A glutamate at the very end of the chain marked one edge of the binding site on the target, a LuxR C-terminal-related transcriptional regulator from Sutterella. The rest of the site was mostly helical, mixing charged and hydrophobic side chains. The binder was a nanobody, numbered here sequentially along its chain. All structures and effects below are computed predictions, untested by experiment.

Target: MRTEKLLAAIERALTIAQSLTSGEPEQTLDSTPASEDSSADEAARQAALTEAARTAFLSLSDRERQAALLAVSGLTNRQIAERLEIAVRTVEFHRAGSMRKLGCHSAAELKAKLSLVPEAREAFE

Starting nanobody: QVQLVETGGGLVQAGGSLRLSCAASGSTSSLYRMGWFRQAPGKEREFVATINPIVGRTYYADSVKGRFTISRDNGKNMVYLQMHSLKPEDTAIYYCAAKAFGYNGPPGEYDYWGQGTQVTVSS

Backbone model:
């Protein structure tokens, strides 16, 4: 059951990506009044970005995930270390790993990316 | 992969207090939300309270706000529901429930459920 729903979500994302690829070349040349086509393409792109972000988030270790979520919730590294009962340097290690795996280069970017993932948003809101 | 076991139910007089416990076992590090629901005979199951075990944020149904407190003990994977000022309307089977990262169930639904514990409030 879980695998079937994941496969269905992947298949929908692939269909959207294929549709986006088919309509992707040089839309700008004849797109002067095509705002509705741009909205459909943007929705498909956002869905694909969300699924990619979710996949990356689920690839994190438990500690990487916990540290990232606590950081975007507003805790300092010292507070995270106290909460997780680990050294501050270990928190820094996990946060760096989460940033690398999510492709993030700033705290603002991390929060924005985690906000795309429904489970992550629920976990830090 | 996660099992939830509720304890602490029982019979209590109106105005009294009771503390329910939920013990989580298995892959508990994947849990990002835990909560309590209740179901009275002949009624639909309703939300009572939820806690995010990672950040600690809590939410309550309006009918219990100010009377019930949800809390957690990360060292034992325990979630508690402290109930004060109990009313006969609080009589129900109380269920512990949890959401986990990576579970492929419907979005927004809880993935794991306990067997329930009976709370009876006499007038």

Each variant was compared with the parent, the best design up to that point. Changes are always to nanobody residues.

## Variant 1

Changing Ser29 to Arg in CDR1 and Gly56 to Trp in CDR2 left the nanobody about as likely to bind, by the model. Arg29 still touched target Asp62, but lost the serine's hydrogen bond and brought its charge near target Arg63. Trp56 rested against target Arg83, which glycine had only grazed. The parent was kept.

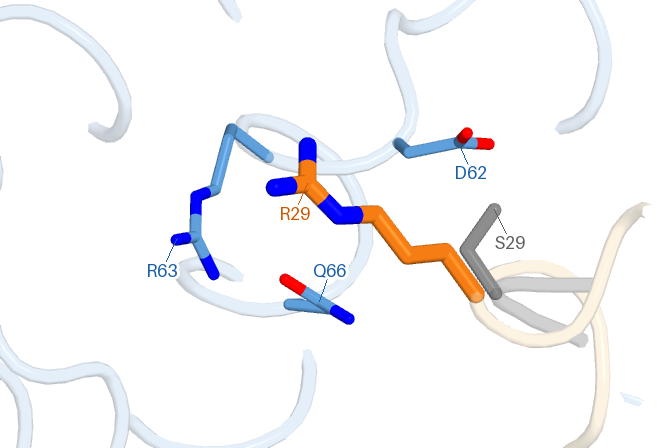
Ser29 to Arg near target Asp62, Arg63 and Gln66, with the old side chain gray, the new one orange and target residues blue. Here and below, any dashes link polar atoms that lie close in one sampled model; the text counts only contacts that most of the models share.

## Variant 2

Asn52 to Ile and Arg57 to His in CDR2, with Tyr112 to Phe in CDR3, made no real difference to predicted binding. Ile52 touched target Ala123 without asparagine's hydrogen bond. His57 bonded to the backbone of target Glu125 but no longer Phe124, and position 112 made no lasting contact. A new bond from nanobody Asn104 to target Arg54 may have offset the losses. The parent stayed.

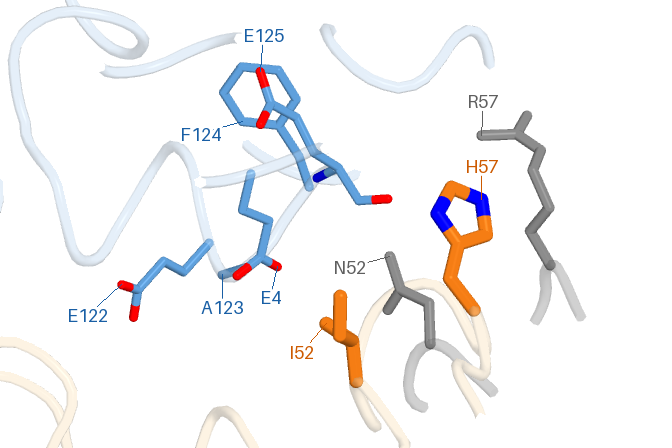
Asn52 to Ile and Arg57 to His, with target Glu122, Ala123, Phe124 and Glu125.

## Variant 3

With Arg33 to Pro (CDR1), Val55 to Ser (CDR2) and Lys99 to Gln (CDR3), the model found binding far less likely and could not place the nanobody reliably. In the parent, Arg33 bonded to the backbone of target Glu122 and Lys99 formed a salt bridge with its side chain. Losing both positive partners plausibly mattered, though Val55, lightly touching the target, changed too.

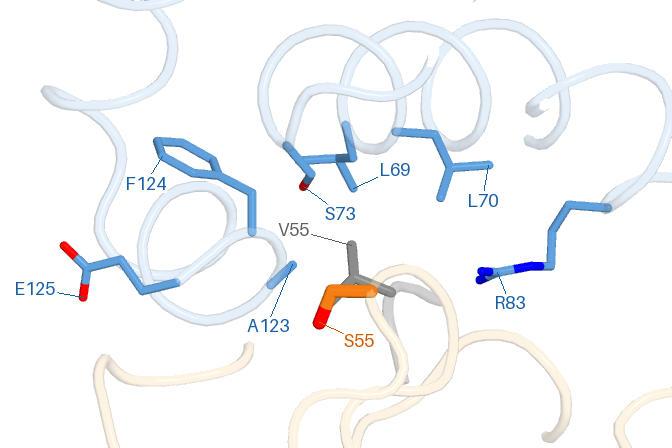
Val55 to Ser, laid onto the parent's pose, near target Leu69, Leu70, Arg83 and Phe124.

## Variant 4

Arg57 to Gly and Tyr103 to Asn (CDR3) made the nanobody less likely to bind, by the model. Glycine had no side chain to reach the backbone of target Phe124 and Glu125, probably the main cost. Position 103 grazed target Arg54 either way, and nanobody Ile54 lost touch with target Leu69.

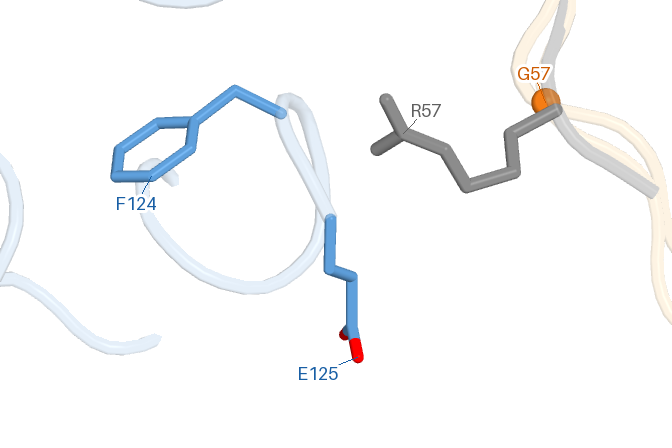
Arg57 to Gly, with target Phe124 and Glu125.

## Variant 5

Tyr32 to Lys (CDR1) and Arg57 to Tyr sharply lowered the predicted chance of binding, leaving no dependable pose. Tyr32 had lain against target Glu119, Glu122 and Ala123 and hydrogen-bonded to Glu122. Lysine suited the local charge but lacked the ring's broad surface. Arg57's bonds to the target's tail were given up too, so either change could have been responsible.

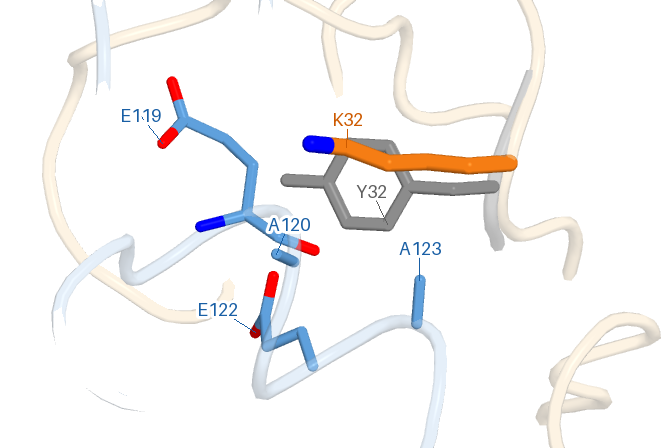
Tyr32 to Lys, laid onto the parent's pose, near target Glu119, Glu122 and Ala123.

## Variant 6

Ser29 to Arg with Arg33 to Lys was more likely to bind, by the model, and became the parent. Lys33 formed a salt bridge with target Glu122, whereas arginine had bonded to its backbone. Arg29 lay against target Asp62, still near Arg63, and its backbone now bonded to target Gln66. Either new contact could have helped.

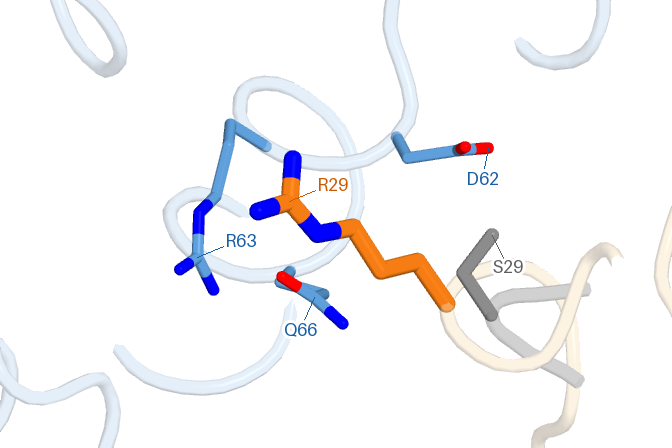
Ser29 to Arg, with target Asp62, Arg63 and Gln66.

## Variant 7

After Val55 to Gln and Phe101 to Met (CDR3), binding was predicted to be much less likely, and the pose was uncertain. Phe101 had nestled among target Phe57, Arg65, Leu69, Glu119 and Ala123, a space that flexible methionine may fill less well. Glutamine also put a longer side chain where Val55's backbone had bonded to target Arg83.

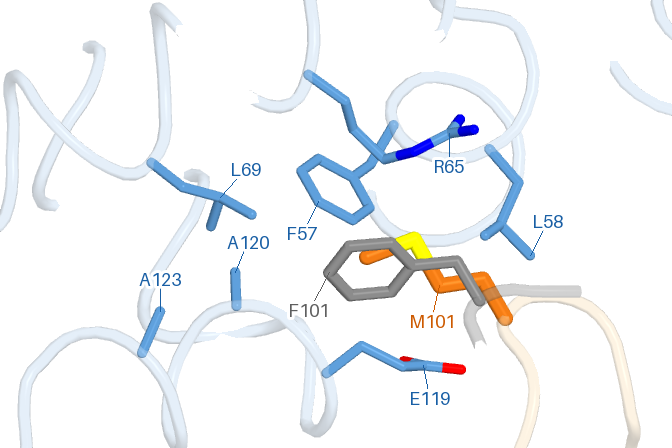
Phe101 to Met, with target Phe57, Leu58, Arg65, Leu69 and Glu119.

## Variant 8

Ser30 to Tyr (CDR1) and Ile54 to Lys (CDR2) left the nanobody far less likely to bind, by the model, with no trustworthy placement. Ile54 had covered target Leu69 and Leu70, so lysine probably put a charge on a hydrophobic patch. Ser30 had only brushed target Asp62, and the effect of added bulk there could not be separated.

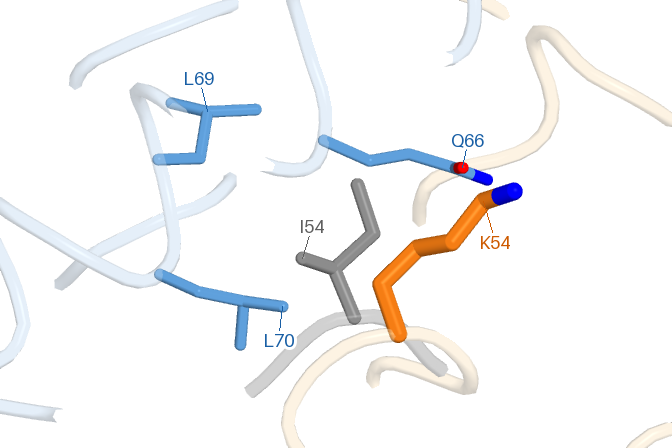
Ile54 to Lys, laid onto the parent's pose, near target Gln66, Leu69 and Leu70.

## Variant 9

Lys33 to Tyr and Asn52 to Val made predicted binding far less likely, and no reliable pose emerged. Tyrosine could not replace the salt bridge to target Glu122, nor valine the hydrogen bond to target Ala123's backbone. Since Ile52 had been tolerated in variant 2, the lost charge was the likelier cause.

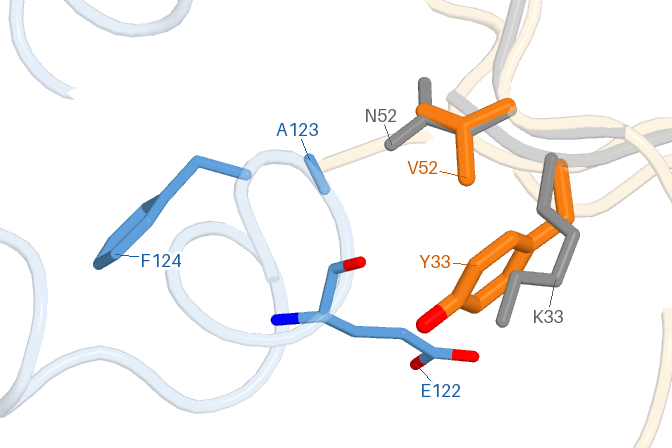
Lys33 to Tyr and Asn52 to Val, laid onto the parent's pose, near target Glu122, Ala123 and Phe124.

## Variant 10

Val55 to Thr and Glu109 to Asp (CDR3) raised the modelled likelihood of binding, giving a new parent. Thr55 kept the backbone bond to target Arg83, position 109 had no lasting contact before or after, and nanobody Asn52 stopped resting on target Ala123. The contacts did not explain the gain.

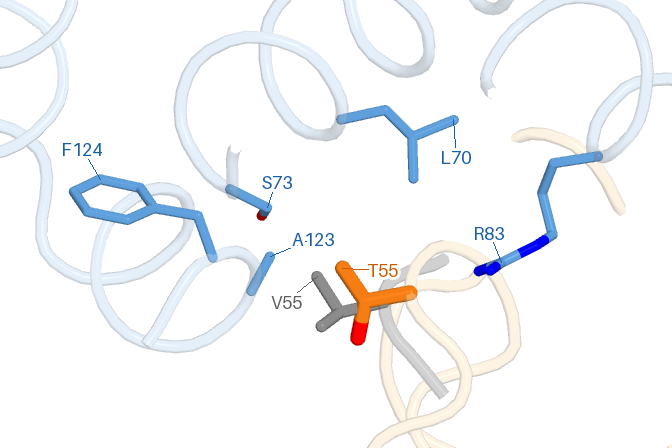
Val55 to Thr, near target Leu70, Ser73, Arg83, Ala123 and Phe124.

## Variant 11

A variant with Arg29 to Ser, Gly56 to Asp and Tyr103 to Arg was less likely to bind, by the model. Ser29 regained its hydrogen bond to target Asp62, but the backbone bond to target Gln66 disappeared. Asp56 formed a salt bridge with target Arg83, while Thr55 lost its bond to that residue. Arg103 only skimmed target Arg54 and Glu119.

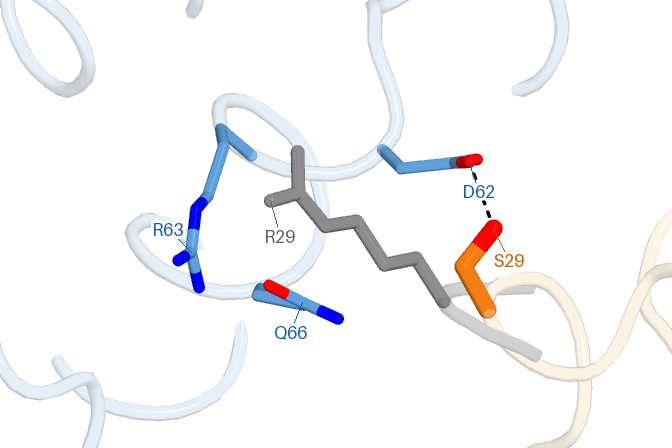
Arg29 to Ser, with target Asp62, Arg63 and Gln66.

## Variant 12

With Arg29 to Ser and Tyr103 to Arg alone, predicted binding became far less likely. Ser29 bonded to both target Asp62 and Gln66, so a missing Gln66 bond could not explain both serine results. Arg103 made no lasting contact, and nanobody Lys99 lost its salt bridge to target Glu122. Variant 11 differed only by Asp56, which apparently softened the loss.

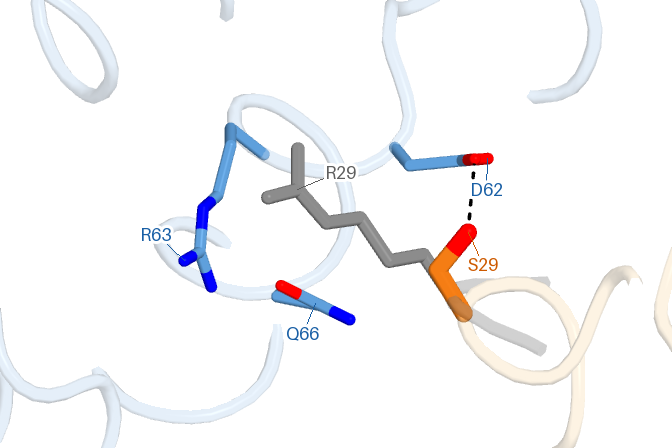
Arg29 to Ser, beside target Asp62, Arg63 and Gln66.

## Variant 13

Gly56 to Asp, Tyr103 to Arg and Pro107 to Leu (CDR3) made the nanobody more likely to bind, by the model, and were carried forward. Asp56 again paired with target Arg83, while neither CDR3 position held a contact. Nanobody Ile54 regained target Leu69 and Thr55 bonded to target Ala123's backbone, although Tyr32 and Lys33 packed less against Glu122. The contrast with variant 11 pointed to Arg29, Leu107 or both.

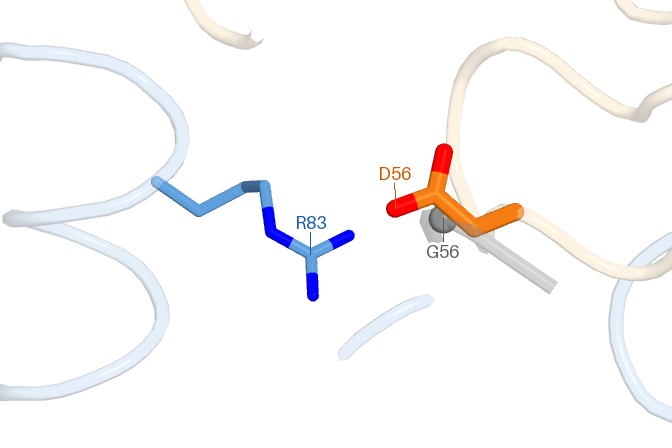
Gly56 to Asp, with target Arg83.

## Variant 14

Arg29 to Tyr and Gly105 to Arg (CDR3) greatly reduced the modelled chance of binding. The nanobody took a different pose, with Tyr29 bonded to target Asp62 and lying against Gln66. Gly105 had sat close to target Arg54 and Glu119, whereas Arg105 made no lasting contact, perhaps because it did not fit there.

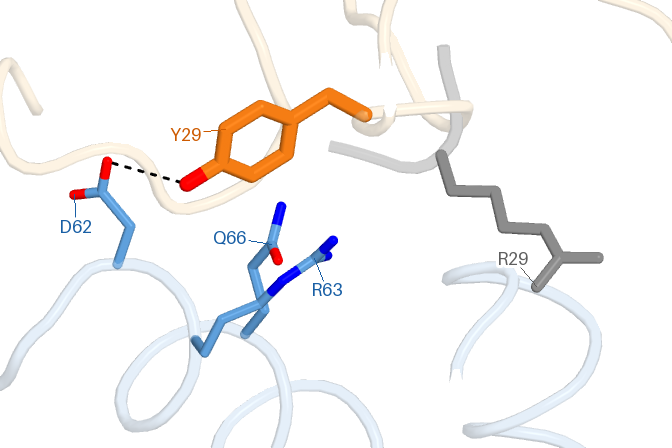
Arg29 to Tyr, with the old binder laid onto the new pose, near target Asp62, Arg63 and Gln66.

## Variant 15

Thr55 to Ile and Gly102 to Ser (CDR3) left binding far less likely, by the model. Isoleucine, lacking a hydroxyl, lost the bond to target Ala123's backbone and leaned on Phe124 instead. Ser102 made only glancing contacts, and nanobody Pro106 came off target Pro118. Either the lost bond or a disturbed CDR3 could have been responsible.

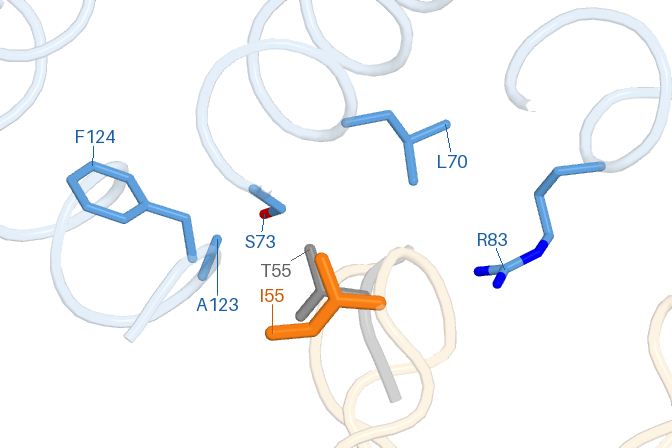
Thr55 to Ile, near target Leu70, Ser73, Arg83, Ala123 and Phe124.

## What the target wants

Variant 13 was the best overall, with a confidently modelled interface and a far higher predicted likelihood of binding than the start. It carried Arg29, Lys33, Thr55, Asp56, Arg103, Leu107 and Asp109.

Final nanobody: QVQLVETGGGLVQAGGSLRLSCAASGSTRSLYKMGWFRQAPGKEREFVATINPITDRTYYADSVKGRFTISRDNGKNMVYLQMHSLKPEDTAIYYCAAKAFGRNGPLGDYDYWGQGTQVTVSS

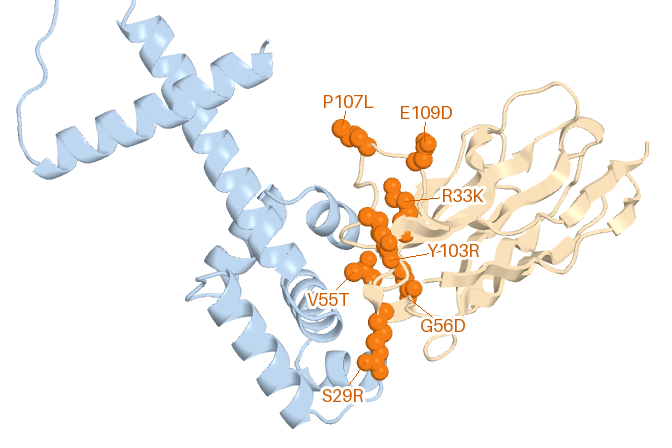
The final complex, target pale blue and nanobody pale orange, with side chains that differ from the start as orange spheres.

The predictions favored a hydrophobic center, with nanobody Phe101 against target Phe57 and Leu58, Ile54 over Leu69 and Leu70, and Tyr32 against Glu119. Around it they favored opposite charges: Lys33 for target Glu122, Asp56 for Arg83, and Arg29 beside Asp62 despite nearby Arg63. Along the target's tail, they favored a small hydrogen-bond donor, Thr55, at Ala123, and a side chain at 57, arginine or histidine, that could reach Glu125.

Because changes came in groups, the warnings are tentative. The predictions argued against putting a charge at nanobody position 54, removing the charge at 33 or the rings at 32 and 101, lengthening the side chain at 55, and replacing the CDR3 glycines at 102 and 105.